# Mutating a minibinder against EngB

An arginine on one of the target's helices marks this site, offering a binder both a positive charge and several hydrogen-bond donors. The target is the probable GTP-binding protein EngB from Stenotrophomonas maltophilia, and the design is a helical minibinder of 80 residues.

Target sequence: MSLLIERARYHLSAHNVRQLPPDEGAEVAFAGRSNAGKSSALNALTRQNALARVSKTPGRTQQLVFFQVTPEAHLVDLPGYGYAKVPLDLQAHWQAFIDKYFRTREALKGLVVVMDIRHPLKDYDRQMLSYAVQRGLPAHALLTKADKLSRSQQMQSLQKVRKELQSAYGDSVSVQVFSGEDRTGVDEARGVIGGWLGLE

Starting binder: GVKLSKEEQNKFLEDTLIYYDYAEELKKKLGKDFEKDYKKFKEYFNKFPGVYYKSEDDDELLKAFLEIKKVFEEIYKKYS

Co-folded model of the target and the binder:
Amino acid sequence: MSLLIERARYHLSAHNVRQLPPDEGAEVAFAGRSNAGKSSALNALTRQNALARVSKTPGRTQQLVFFQVTPEAHLVDLPGYGYAKVPLDLQAHWQAFIDKYFRTREALKGLVVVMDIRHPLKDYDRQMLSYAVQRGLPAHALLTKADKLSRSQQMQSLQKVRKELQSAYGDSVSVQVFSGEDRTGVDEARGVIGGWLGLE
Amino acid sequence: GVKLSKEEQNKFLEDTLIYYDYAEELKKKLGKDFEKDYKKFKEYFNKFPGVYYKSEDDDELLKAFLEIKKVFEEIYKKYS
Repeated sequence: MSLLIERARYHLSAHNVRQLPPDEGAEVAFAGRSNAGKSSALNALTRQNALARVSKTPGRTQQLVFFQVTPEAHLVDLPGYGYAKVPLDLQAHWQAFIDKYFRTREALKGLVVVMDIRHPLKDYDRQMLSYAVQRGLPAHALLTKADKLSRSQQMQSLQKVRKELQSAYGDSVSVQVFSGEDRTGVDEARGVIGGWLGLE
Repeated sequence: GVKLSKEEQNKFLEDTLIYYDYAEELKKKLGKDFEKDYKKFKEYFNKFPGVYYKSEDDDELLKAFLEIKKVFEEIYKKYS
């Protein structure tokens, strides 16, 4: 069941609304600040070191990257933010495209927000969680790089973030500790994602 | 209507960003001497991202790109 996520393979990249695959089946989006460990988390969840086949387009465009798990199920890698040398108007339109994706995409079944356990719930993280909550979409936070903290520190951070998430968003947002290095929480996260994708 | 491939759509955005970079460099170098042409360029440039990201109409995207390309080519000819 959760091991079906290991079948993930690159399917396509979408730079705009016209390039999205048909709005059918189920998909789970992954968001995270630069250096939060989103690529490492995706690799750990899929057990693939070179999962992403990013566009070879020169350096400035943003894209959604779709990884097909089954014919009916995708993982969607949302780009980080902080586009180098992108005009502000272009960045604003990209953000509007992402907003529209969250508001209108029927195939989107859940959002995973990846955050470094040492610096959780930054403004970007809160923005992504707000998108999910406004849509009525479940969200699951991964407190990554847990291997950098002691077990006691992990539990302290987890309790604090869970309290903040419950206060801000109620029961629609869940959270766990996670490490791709020692595989802490991988099976738990696979279960959540698999459930959202209808993988049983 | 026309049908644009994903590669064609991506190239339109890439070329538009090249045009933007050129116009920004001229603005820095020429200041007031470029301001009228810069404003014209910016009017067309400001329309393009909305069409690129939100329109489902390939004809609209092609038209928006060709308009900014024409303005850019006039600028390039005049200042190069």

All structures and outcomes here are computed from models of the interface rather than measured.

That arginine is Arg18, part of a polar stretch of the target that includes His15, Asn16 and Gln19. The site continues through Arg60 and Thr61 to a more hydrophobic surface of Pro87, Leu90, His93, Trp94 and Phe97. The binder's first two helices make most of the contacts. Each mutant is made from, and compared with, the best design so far, which we call the template.

## Lysine 6 to proline and proline 49 to leucine

Binder Lys6, in helix 1, hydrogen-bonds to the backbone of target Ser13 and rests against Gln19. Binder Pro49, in helix 2, lies on target Leu90 and His93. Together, these mutations likely make a much tighter binder than the starting design, and the mutant becomes the template.

Pro6 keeps only the Gln19 contact, while Leu49 retains both of the proline's partners and adds target Asp89. Helix 2 gathers around that aspartate: Lys42 forms a salt bridge, Asn46 forms a hydrogen bond, and Phe45 moves over from target Pro87. Binder Tyr52 loses touch with target His15. The new grip on Asp89 plausibly explains the gain, though neither mutation can be credited alone.

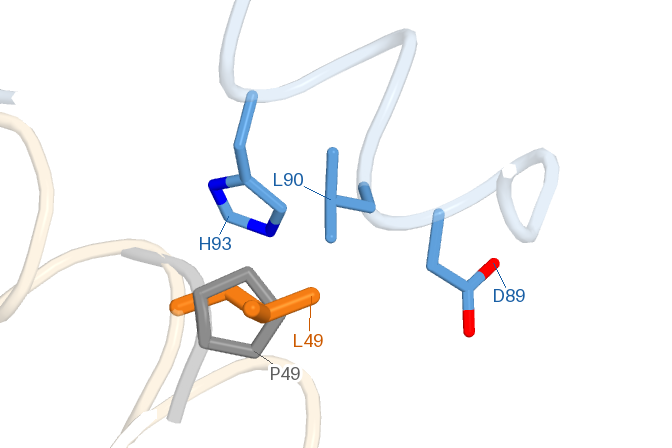
Proline 49 to leucine beside target Asp89, Leu90 and His93, with the old side chain gray, the new one orange and target residues blue. Here and below, any dashes link polar atoms that lie close in one sampled model; a bond that most other predictions lack is treated as absent in the text.

## Leucine 17 to glutamate

Leu17, in the binder's first helix, nestles among target Arg60, Pro87 and Leu90. The predicted effect of glutamate here on binding is strongly negative, so leucine stays.

The mutant cannot be placed reliably on the target. Presumably a carboxylate is too costly to bury against proline and leucine, even with an arginine nearby.

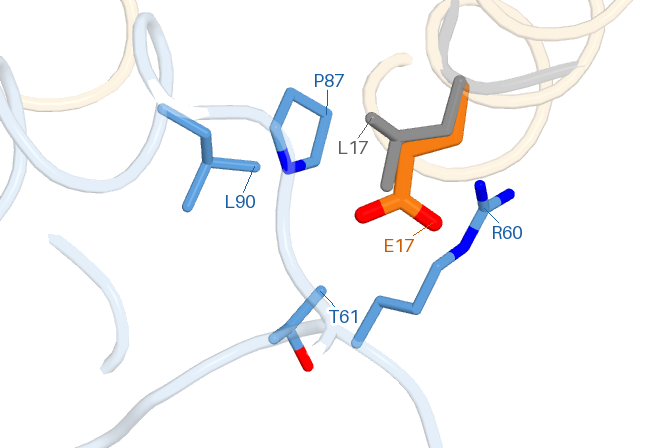
Leucine 17 to glutamate, overlaid on the template's pose, with target Arg60, Thr61, Pro87 and Leu90.

## Leucine 13 to phenylalanine and glycine 50 to lysine

Binder Leu13, in helix 1, leans on target Thr61, and Gly50, in helix 2, just grazes target His93. Versus the template, the double mutant is predicted to bind far worse, and it is set aside.

Phe13 contacts target Leu90 instead of Thr61, while Lys50 still only grazes His93. The ring may fit poorly in the leucine's space, or the backbone at position 50 may prefer glycine. This pair cannot separate the two possibilities.

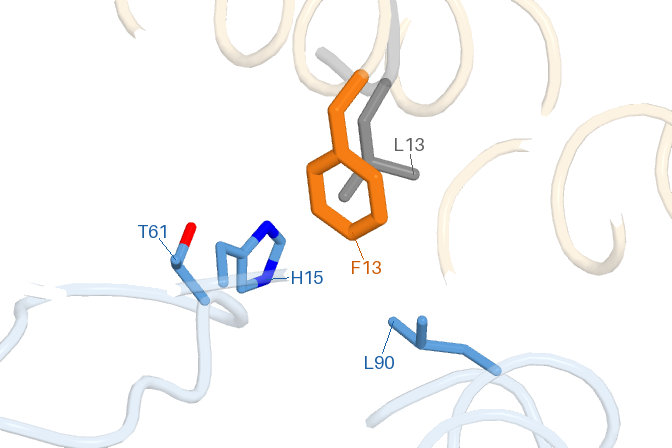
Leucine 13 to phenylalanine, with target His15, Thr61 and Leu90.

## Tyrosine 52 to glutamate and aspartate 57 to serine

Tyr52, in the binder's second helix, lies against target Asn16 and shares a backbone hydrogen bond with it. Asp57, in the following loop, only brushes target Arg18. As far as modelled binding goes, this pair is highly detrimental, and neither mutation is kept.

Glu52 looks well connected, with hydrogen bonds to target His15 and Asn16, and both a salt bridge and a backbone hydrogen bond to Arg18. But binder Pro6, Gln9 and Asn10 lose their packing against Gln19, Arg18 and His15, respectively. The new polar contacts may not repay the loss of an aromatic ring and a less snug helix 1, and the serine could contribute too.

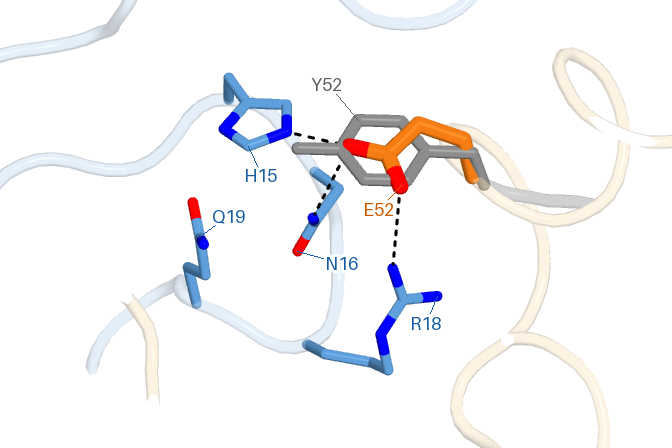
Tyrosine 52 to glutamate, with target His15, Asn16, Arg18 and Gln19.

## Serine 5 to threonine and glycine 50 to lysine

Binder Ser5, in the loop before helix 1, has no lasting contact with the target, and Gly50 sits at the fringe of target His93. With both replaced, predicted binding worsens, and the template stands.

Neither new side chain gains a partner, and binder Tyr53 loses its main-chain hydrogen bond to the backbone of target Val17. Lys50 has now appeared in two poorer mutants, suggesting that it disturbs the end of helix 2, although it has not been tested alone.

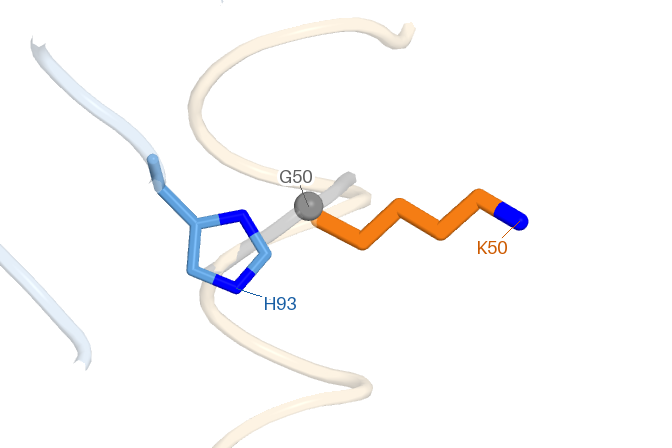
Glycine 50 to lysine, with target His93.

## Glutamine 9 to tryptophan and asparagine 46 to serine

Binder Gln9, in helix 1, hydrogen-bonds to target Asn16 and Gln19 and lies along Arg18. Binder Asn46, in helix 2, hydrogen-bonds to target Asp89 and His93. These mutations likely make a much looser binder than the template, and both are dropped.

No dependable bound arrangement emerges. Tryptophan probably cannot reproduce the glutamine's hydrogen bonds, and serine may be too short to bridge the asparagine's partners. Either could account for the result.

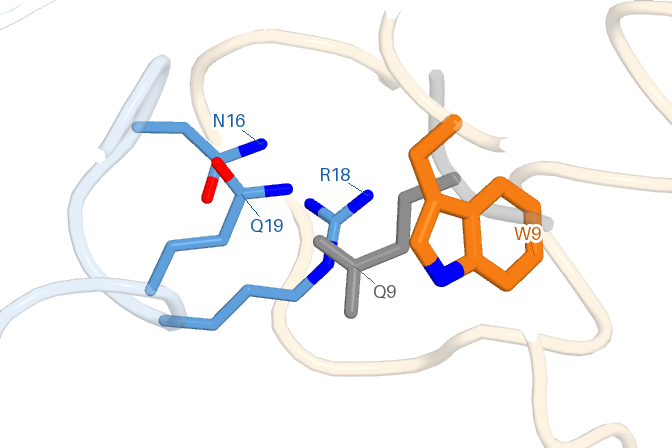
Glutamine 9 to tryptophan, with target Asn16, Arg18 and Gln19.

## Leucine 49 to lysine

Binder Leu49 reaches from helix 2 to target Asp89, Leu90 and His93. The computed effect of lysine on binding is sharply negative, so the template keeps leucine.

One might imagine a salt bridge to Asp89, but the model finds no convincing way to seat this mutant. A likely reason is that the position is partly buried against Leu90, where a charged group would have to give up water.

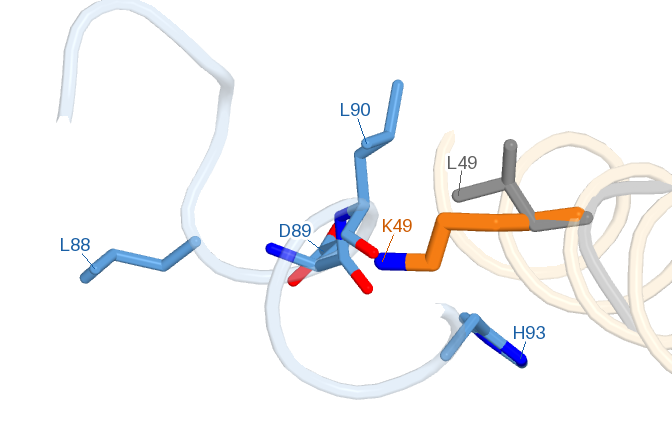
Leucine 49 to lysine, overlaid on the template's pose, with target Leu88, Asp89, Leu90 and His93.

## Leucine 49 to glycine

This mutation removes the same binder side chain from target Asp89, Leu90 and His93 altogether. Versus the template, the mutant is expected to bind about equally well, and Leu49 is retained.

Gly49 only skims Leu90 and His93. Binder Asn46 lets go of Asp89 and Tyr53 leaves target Phe97, but binder Phe45 picks up target Pro87 and Leu90, which may compensate. Leucine's bulk thus appears dispensable, and an empty space seems easier to accommodate than a lysine.

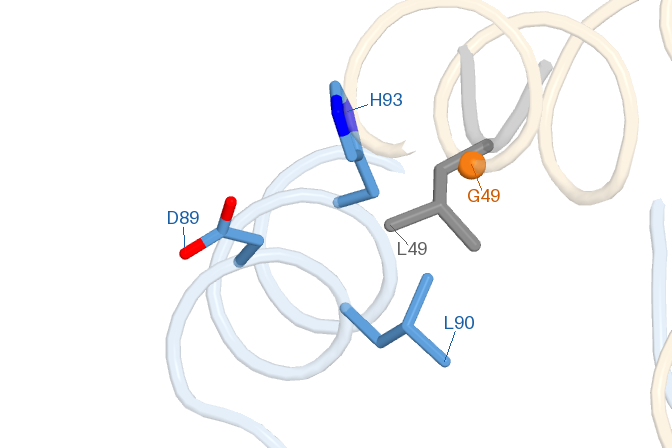
Leucine 49 to glycine, with target Asp89, Leu90 and His93.

## Leucine 61 to arginine

Leu61, in the binder's third helix, rests against target Arg18. For binding the target, arginine here is predicted to be detrimental, and it is not adopted.

Arg61 still touches Arg18, but brings two positive charges together. Binder Gln9 loses its packing against Arg18, and Ser55 loses its backbone hydrogen bond to it. Repulsion probably unsettles a target side chain that several binder residues share.

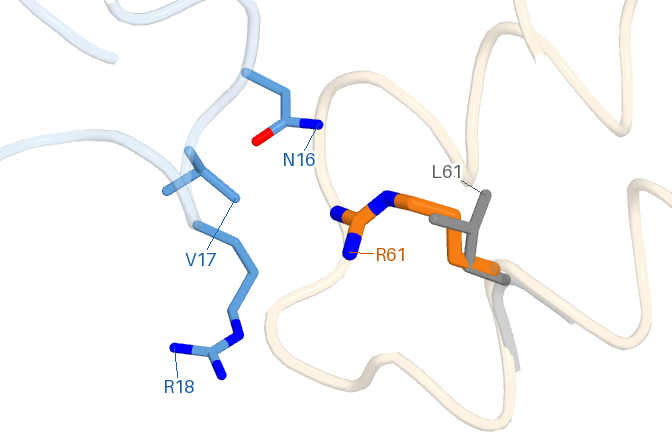
Leucine 61 to arginine, with target Asn16, Val17 and Arg18.

## Proline 6 to leucine and leucine 49 to valine

Binder Pro6 touches target Gln19, while Leu49 covers target Asp89, Leu90 and His93. When both change, modelled binding worsens greatly, and the template is unchanged.

The complex is too uncertain for its contacts to explain this. Proline may suit the start of helix 1, and a beta-branched valine may sit awkwardly in helix 2. Lost bulk at position 49 is an unlikely explanation by itself, since glycine is tolerated.

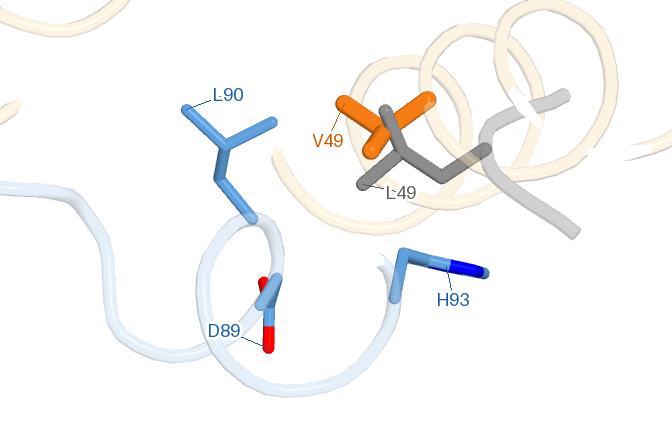
Leucine 49 to valine, with target Asp89, Leu90 and His93.

## Asparagine 10 to methionine

Binder Asn10, in helix 1, sits against target His15 and hydrogen-bonds to Gln19. Methionine likely makes the binder looser than the template, so asparagine remains.

Met10 keeps the His15 contact but loses the hydrogen bond, and binder Pro6 and Gln9 lose their packing against Gln19 and Arg18. The small amide seems to hold this part of the helix in register with the target's polar stretch.

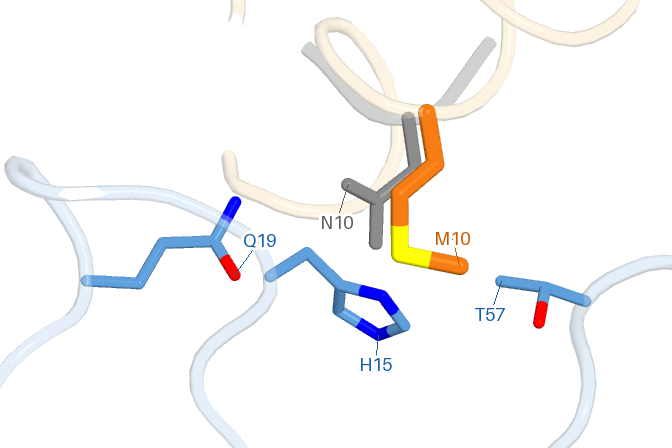
Asparagine 10 to methionine, with target His15, Gln19 and Thr57.

## Isoleucine 18 to lysine

The binder's Ile18, in helix 1, makes only glancing contact with target Arg60. The predicted effect of lysine on binding is positive, and this mutant becomes the template.

Lys18 has no persistent partner on the target, so direct contacts do not explain the gain. Lysine generally suits an exposed helical position better than isoleucine does, and it may help indirectly.

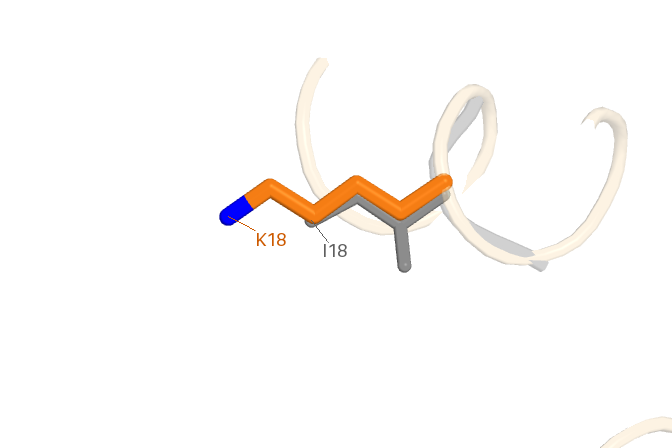
Isoleucine 18 to lysine, with no target residue near enough to be drawn.

## Tyrosine 20 to asparagine and lysine 42 to tyrosine

Binder Tyr20, in helix 1, lies against target Pro87, and Lys42, in helix 2, forms the salt bridge with target Asp89. Versus the new template, this mutant is computed to bind far worse, and it is discarded.

Asn20 scarcely reaches Pro87. Tyr42 touches and hydrogen-bonds to Asp89, but offers no opposite charge. Binder Phe45 and Asn46 stop packing against Asp89, and Tyr53 loses its backbone bond to target Val17. Losing the ring against proline and losing the salt bridge could both matter, in unknown proportions.

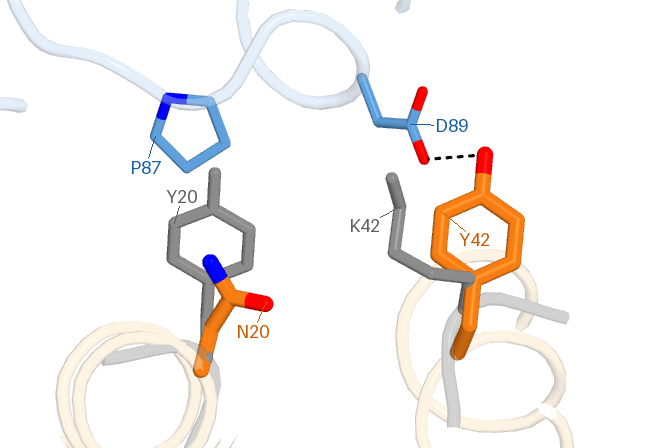
Lysine 42 to tyrosine and tyrosine 20 to asparagine, with target Pro87 and Asp89.

## Asparagine 46 to serine

In this template, binder Asn46 rests on target Asp89 and makes two hydrogen bonds with His93, one involving backbone. As far as predicted binding goes, serine alone is highly detrimental, and Asn46 stays.

Ser46 keeps only a faint contact with His93, and the backbone bond between binder Tyr53 and target Val17 disappears. Asparagine's reach and amide group appear important here. Serine may therefore explain much of the earlier result with Trp9, leaving the tryptophan's own effect unknown.

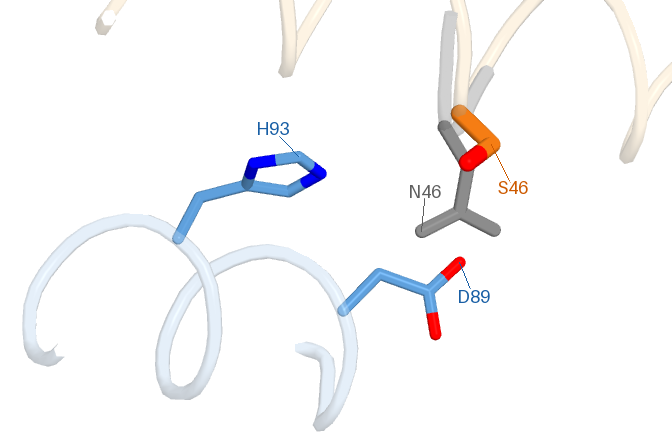
Asparagine 46 to serine, with target Asp89 and His93.

## Phenylalanine 45 to histidine

Binder Phe45, in helix 2, leans against target Asp89. With histidine in its place, computed binding worsens, and phenylalanine is kept.

His45 makes no stable contact with the target. Binder Leu17 also parts from target Leu90, Asn46 from Asp89, and Tyr53 from the Val17 backbone. The larger, more hydrophobic ring probably supports the surrounding packing as well as making its own contact.

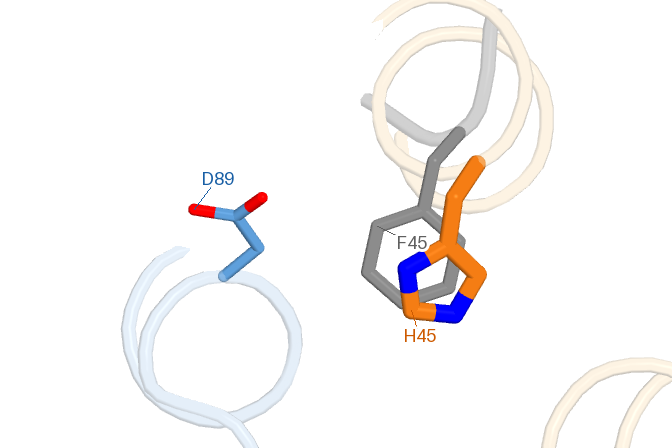
Phenylalanine 45 to histidine, with target Asp89.

## The design with Pro6, Lys18 and Leu49

The best design overall carries lysine 6 to proline, isoleucine 18 to lysine and proline 49 to leucine. It is predicted to bind far better than the start, and its interface is modelled with confidence.

Final binder: GVKLSPEEQNKFLEDTLKYYDYAEELKKKLGKDFEKDYKKFKEYFNKFLGVYYKSEDDDELLKAFLEIKKVFEEIYKKYS

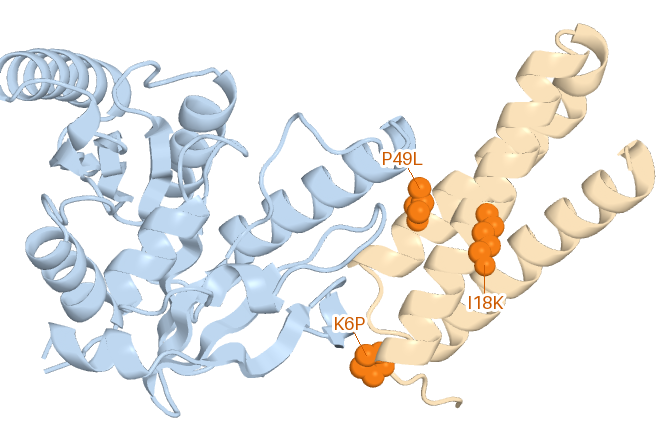
The whole final complex, with the target pale blue, the binder pale orange and the side chains that differ from the start as orange spheres.

## What EngB wants from a binder

Along the target's polar stretch, the predictions favor hydrogen-bonding amides on helix 1, with direct evidence for Asn10 and support from contacts for Gln9. Target Arg18 is held by a salt bridge from binder Asp58 and by backbone hydrogen bonds with Val51, Tyr52 and Ser55. Binder Tyr53 spans target Asn16, His93, Trp94 and Phe97. It is never mutated, but several poorer mutants lose its backbone bond to Val17.

Around target Pro87 and Leu90, the models favor nonpolar surface, notably binder Leu17 and probably the ring of Tyr20. Nearby, binder Leu13 meets target Thr61, and binder Asp21 pairs with target Arg60. At target Asp89 and His93, the preferred arrangement on helix 2 combines a positive Lys42, a hydrophobic Phe45 and the amide of Asn46. Position 49 accepts leucine or glycine, and position 18, outside the steady contacts, does better with lysine than isoleucine.

The predictions argue against glutamate at binder position 17, lysine at 49, arginine at 61 beside the target's own arginine, methionine at 10, histidine at 45 and serine at 46. Lysine at 50 and glutamate at 52 are suspect, though seen only in double mutants. In these models, a nearby opposite charge is not enough reason to replace a well-packed hydrophobic side chain with a charged one.